# Antibody variants against a Rhodobacterales sigma 54 modulation protein

A histidine, set in a short loop between helical segments, marks the site studied here on the sigma 54 modulation protein / S30EA ribosomal protein from Rhodobacterales. Around it, small hydrophobic patches lie among charged side chains.

Target sequence: MQIQVNTDNFIHGDERVIEVAKAAVLNDLGHMDERLTRIEVHLKDQNAEKHGPDHILCTIEARPRGMDPMSAHHGAADIQAALKGSAKKLRTRLSSVFEKASAHR

Starting antibody Fv: VH: EVQLVQSGAEVKKPGSSVKVSCKASGGSFSKNTYSWVRQAPGQGLEWMGVILPILDATDYAQKFQGRVTITADESTSTAYMELSSLRSEDTAVYYCARIVYLFSTWILAYWGQGTLVTVSS VL: NFMLTQPHSVSESPGKTVTISCTRSSGAIRLSSVQWYQQRPGSAPTTVIYRNDERPSGVPDRFSGSIDSSSNSASLTISGLKTEDEADYYCQSHPLSTGNMVFGGGTKLTVL

All structures and changes in binding come from computation, and none is measured experimentally. Numbering is sequential along each chain and follows no antibody scheme. Each round modifies the reference, meaning the best design up to that point.

## CDR-H1 and the loops facing target Leu26 to Glu34

Once isoleucine is introduced in place of heavy-chain Lys31, the predicted interaction strengthens greatly. The lysine forms a salt bridge with target Glu19, whereas isoleucine packs against both Glu19 and Ala23, suggesting that this helix favors nonpolar coverage over the charge pair. Heavy-chain Tyr101 also trades hydrogen bonds with target Gly30 and Asp33 for one to the Leu26 backbone. This variant becomes the reference.

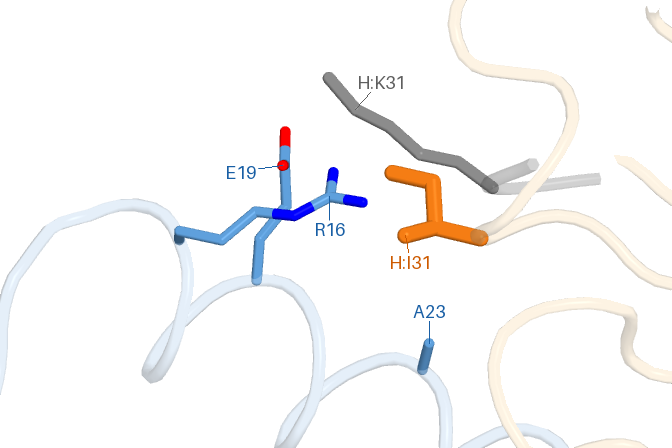
Isoleucine (orange) replaces heavy-chain Lys31 (gray) beside target Arg16, Glu19 and Ala23 (blue). Dashes in these pictures mark polar contacts in a single prediction; the description keeps to bonds found in a majority of the models.

Relative to the reference, histidine in place of heavy-chain Trp106 with tyrosine in place of light-chain Arg51 sharply weakens the modelled association. The tryptophan rests on target Leu26 and Gly30, and the arginine pairs with Asp33 and Glu34. The variant cannot be placed reliably, so its contacts are unknown and neither mutation can be blamed alone.

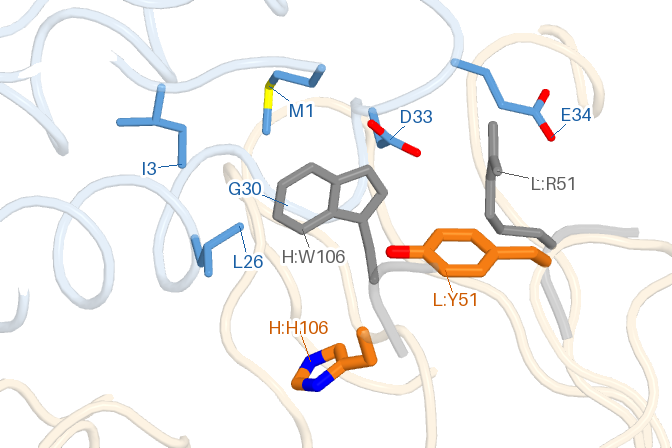
Heavy-chain His106 and light-chain Tyr51, overlaid on the earlier pose, appear with target Leu26, Gly30, Asp33 and Glu34.

With phenylalanine in place of heavy-chain Ser30, binding is expected to be strongly disfavored. The serine has no stable contact, and the ring only grazes target Arg16. Light-chain His94 gains a hydrogen bond to the target His31 backbone, but heavy-chain Ile31 leaves target Ala23, so the added bulk may disturb CDR-H1.

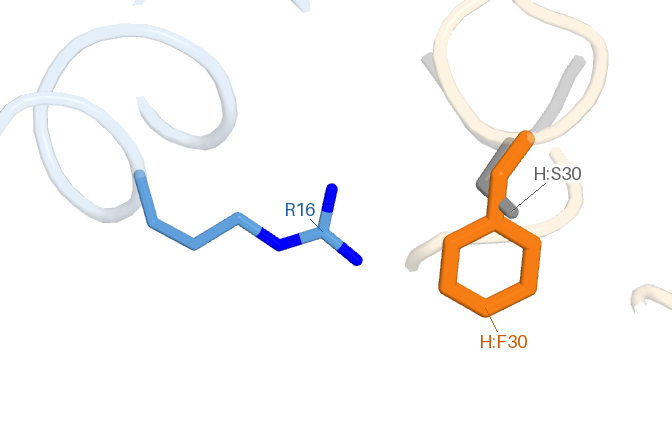
Phenylalanine replaces heavy-chain Ser30 near target Arg16.

Once the light chain carries tyrosine in place of Arg51 and glutamate in place of Thr98, the computed interaction weakens greatly. The threonine only brushes target His31 and Arg91, while the arginine forms salt bridges with Asp33 and Glu34. Losing that positive charge is a plausible cause, but the mutations are paired and yield no dependable structure.

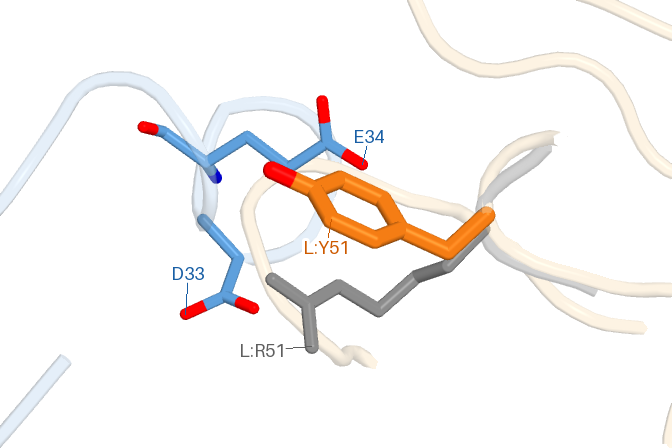
Tyrosine in place of light-chain Arg51 is overlaid on the earlier pose beside target Asp33 and Glu34.

Compared with the reference, threonine in place of heavy-chain Tyr101 severely weakens the predicted association. Tyrosine packs against target Leu26 and hydrogen-bonds to its backbone. Threonine scarcely reaches it and is probably too short to cover this hydrophobic spot.

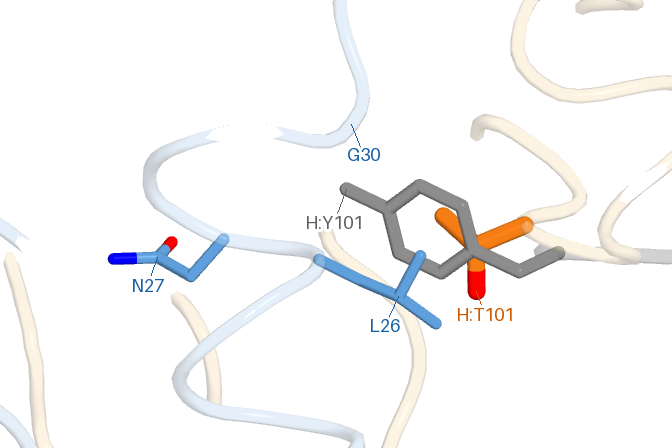
Threonine replaces heavy-chain Tyr101 near target Leu26, Asn27 and Gly30.

## CDR-H2 and the light-chain loops along the helices

With aspartate in place of heavy-chain Ala57 and lysine in place of heavy-chain Phe103, binding is predicted to be strongly favored. The alanine simply lies against target Lys84. Aspartate keeps that contact and adds a salt bridge to Lys88 and a hydrogen bond to Asn27, apparently outweighing repulsion from nearby Asp28. Neither side chain at heavy-chain position 103 makes steady contact, although this round does not separate the two effects. Both mutations enter the reference.

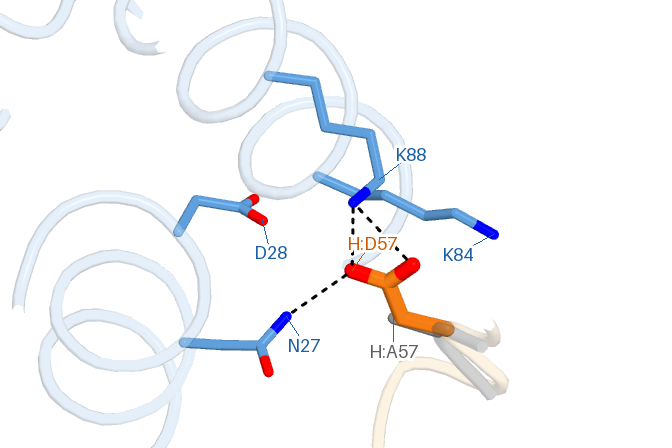
Aspartate replaces heavy-chain Ala57 among target Asn27, Asp28, Lys84 and Lys88.

Once arginine stands in place of heavy-chain Leu55 and lysine in place of light-chain Arg51, the modelled interaction weakens greatly. In the reference, the leucine nestles against target Ala24, Gln80 and Lys84, and light-chain Arg51 pairs with target Glu34. A new positive charge beside target Lys84 could be repelled, but the variant's placement is too uncertain to tell.

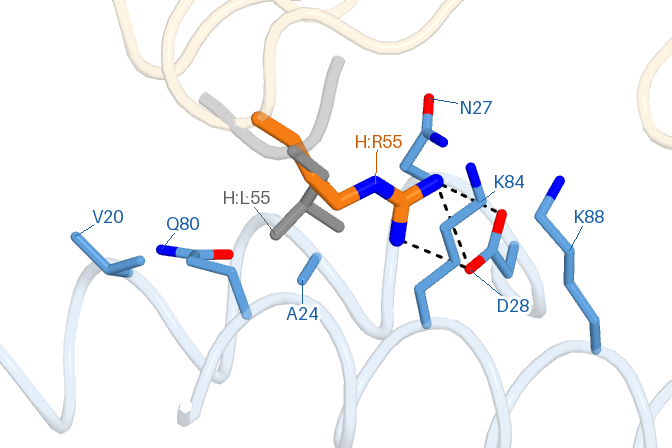
Arginine replaces heavy-chain Leu55 near target Ala24, Gln80 and Lys84.

Relative to the reference, proline in place of light-chain Ser97 sharply weakens the computed association. The serine's backbone hydrogen bond to target Arg91 gives way to a backbone bond and packing with Ser95. Neighboring light-chain Leu96 loses its hydrogen bond to target His31 and its contact with Ser95, suggesting that the rigid ring distorts CDR-L3.

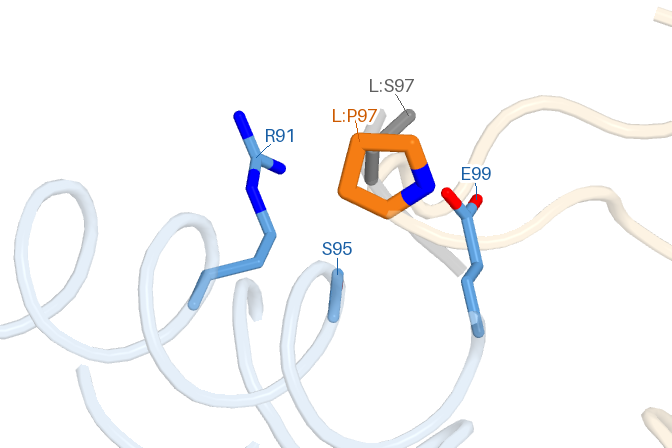
Proline replaces light-chain Ser97 near target Arg91, Ser95 and Glu99.

With phenylalanine in place of heavy-chain Leu52, binding is expected to be strongly disfavored. Both side chains sit against target Ala23 and Asn27, so the contacts do not explain the loss. The larger ring may fit less comfortably.

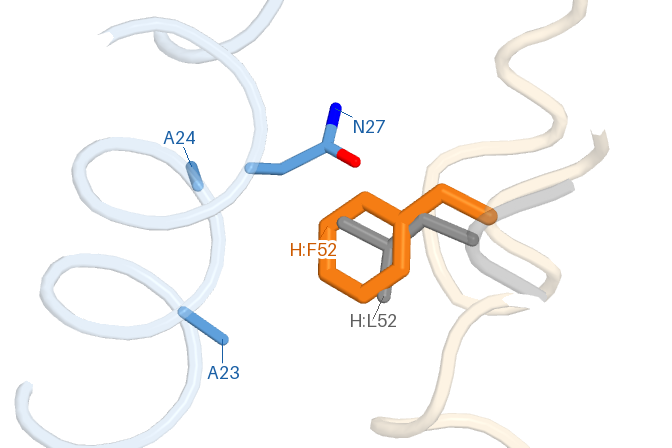
Phenylalanine replaces heavy-chain Leu52 beside target Ala23, Ala24 and Asn27.

## The rim near the target's termini

Once threonine is introduced in place of heavy-chain Ser104 and glutamate in place of light-chain Thr98, the predicted interaction weakens. The serine packs against and hydrogen-bonds to target Asp33, whereas its replacement only skims Met1 and Asp33. Light-chain position 98 stays marginal. Heavy-chain Trp106 also leaves target Asn27, and light-chain Arg30 approaches the like charge of target Arg35. Either mutation could contribute.

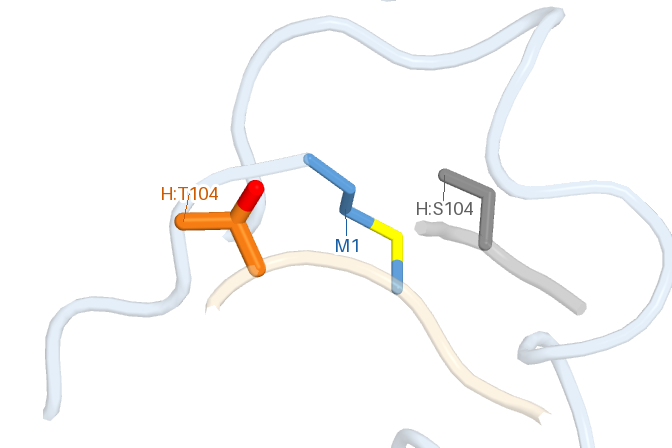
Threonine replaces heavy-chain Ser104 near target Met1, with the earlier binder overlaid on the new pose.

Compared with the reference, lysine in place of light-chain Ala28 leaves the modelled association essentially unaltered. Alanine grazes target Ser102, and lysine adds only a glancing contact with Arg105, consistent with a peripheral position. The alanine stays.

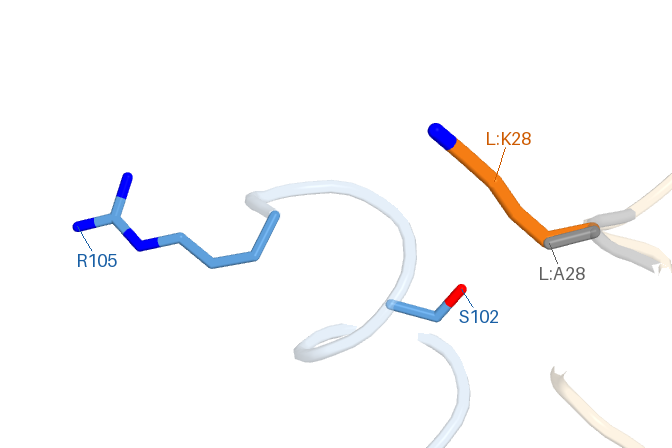
Lysine replaces light-chain Ala28 near target Ser102 and Arg105.

## The surface around target Asn27 and His31

With proline in place of heavy-chain Trp106, binding is predicted to be favored. Tryptophan covers target Leu26, Asn27 and His31, while proline settles against Gly30 and His31. Heavy-chain Ser104 moves its hydrogen bond from target Asp33 to the Met1 backbone, and heavy-chain Ser30 gains one to target Arg16. Heavy-chain Tyr101 leaves target Gly30, and light-chain Arg51 loses its salt bridge to target Glu34. The net benefit may reflect a reseating of CDR-H3. The proline is carried forward.

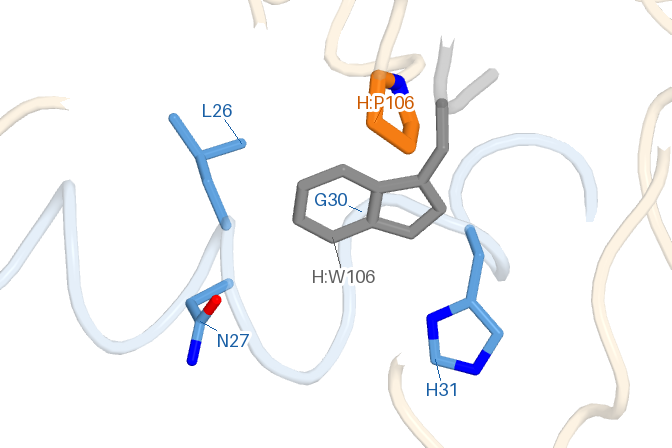
Proline replaces heavy-chain Trp106 beside target Leu26, Asn27, Gly30 and His31.

Once phenylalanine is introduced in place of heavy-chain Tyr101, the computed interaction persists about unaltered, and the tyrosine is retained. Both rings lie against target Leu26. Together with the threonine round, this suggests that the ring matters more than its hydroxyl.

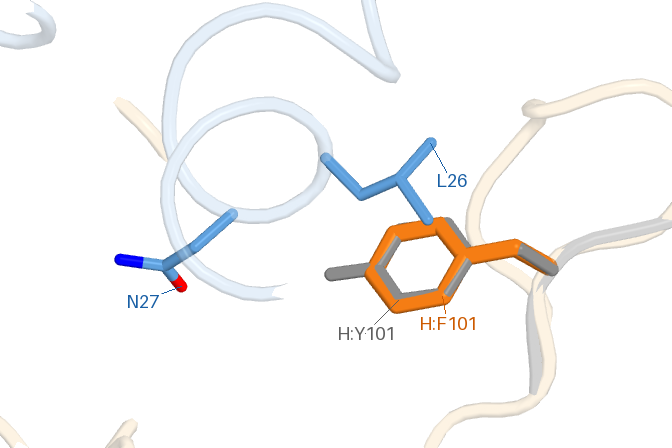
Phenylalanine replaces heavy-chain Tyr101 beside target Leu26 and Asn27.

Relative to the reference, glutamate in place of heavy-chain Thr33 greatly weakens the predicted association. Threonine hardly meets target Asn27, whereas glutamate packs against it, and heavy-chain Tyr101 gains a hydrogen bond to the target Leu26 backbone. These gains do not explain the result, though partly burying an unpaired charge could.

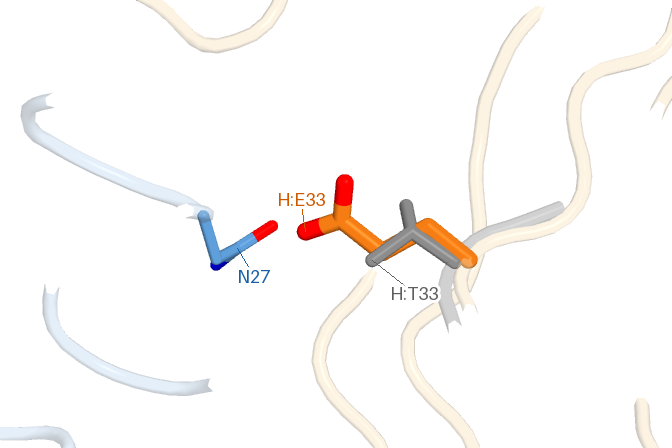
Glutamate replaces heavy-chain Thr33 beside target Asn27.

With serine in place of light-chain Thr98, binding is expected to be largely unaffected. Both residues only brush target His31 and Arg91, so the methyl group seems to contribute little. The reference is unchanged.

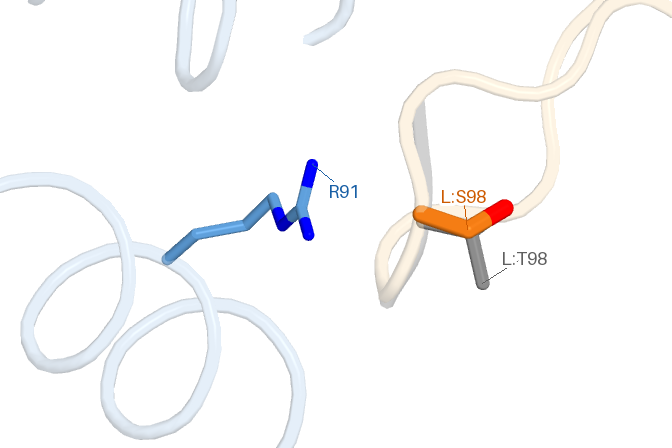
Serine replaces light-chain Thr98 near target Arg91.

## The whole interface

The best design carries heavy-chain Ile31, Asp57, Lys103 and Pro106. Its interface is modelled with confidence, and its predicted binding is far better than that of the starting antibody.

Final sequence: VH: EVQLVQSGAEVKKPGSSVKVSCKASGGSFSINTYSWVRQAPGQGLEWMGVILPILDDTDYAQKFQGRVTITADESTSTAYMELSSLRSEDTAVYYCARIVYLKSTPILAYWGQGTLVTVSS VL: NFMLTQPHSVSESPGKTVTISCTRSSGAIRLSSVQWYQQRPGSAPTTVIYRNDERPSGVPDRFSGSIDSSSNSASLTISGLKTEDEADYYCQSHPLSTGNMVFGGGTKLTVL

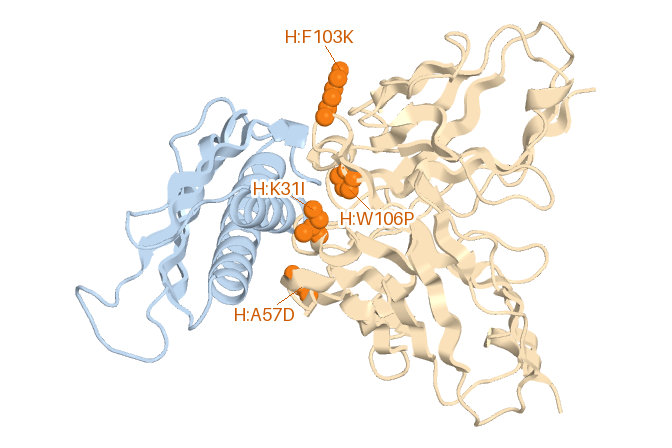
The final complex shows the target in pale blue, the antibody in pale orange and the mutated side chains as orange spheres.

The predictions favor aliphatic heavy-chain side chains along the helices: Ile31 on target Glu19, Leu52 on target Ala23 and Asn27, and Leu55 on target Ala24, Gln80 and Lys84. In CDR-H3, they favor an aromatic ring at position 101 over target Leu26 and proline at 106 against target Gly30 and His31. Complementary charges also appear useful, with heavy-chain Asp57 facing target Lys88 and light-chain Arg51 facing target Asp33 and Glu34, although neither is tested alone. Light-chain Leu96 and Ser97 supply backbone hydrogen bonds to target His31 and Arg91.

The predictions disfavor phenylalanine at heavy-chain positions 30 and 52, glutamate at 33, a short side chain such as threonine at 101, and proline at light-chain position 97. The single mutations at peripheral light-chain positions 28 and 98 offer no predicted gain.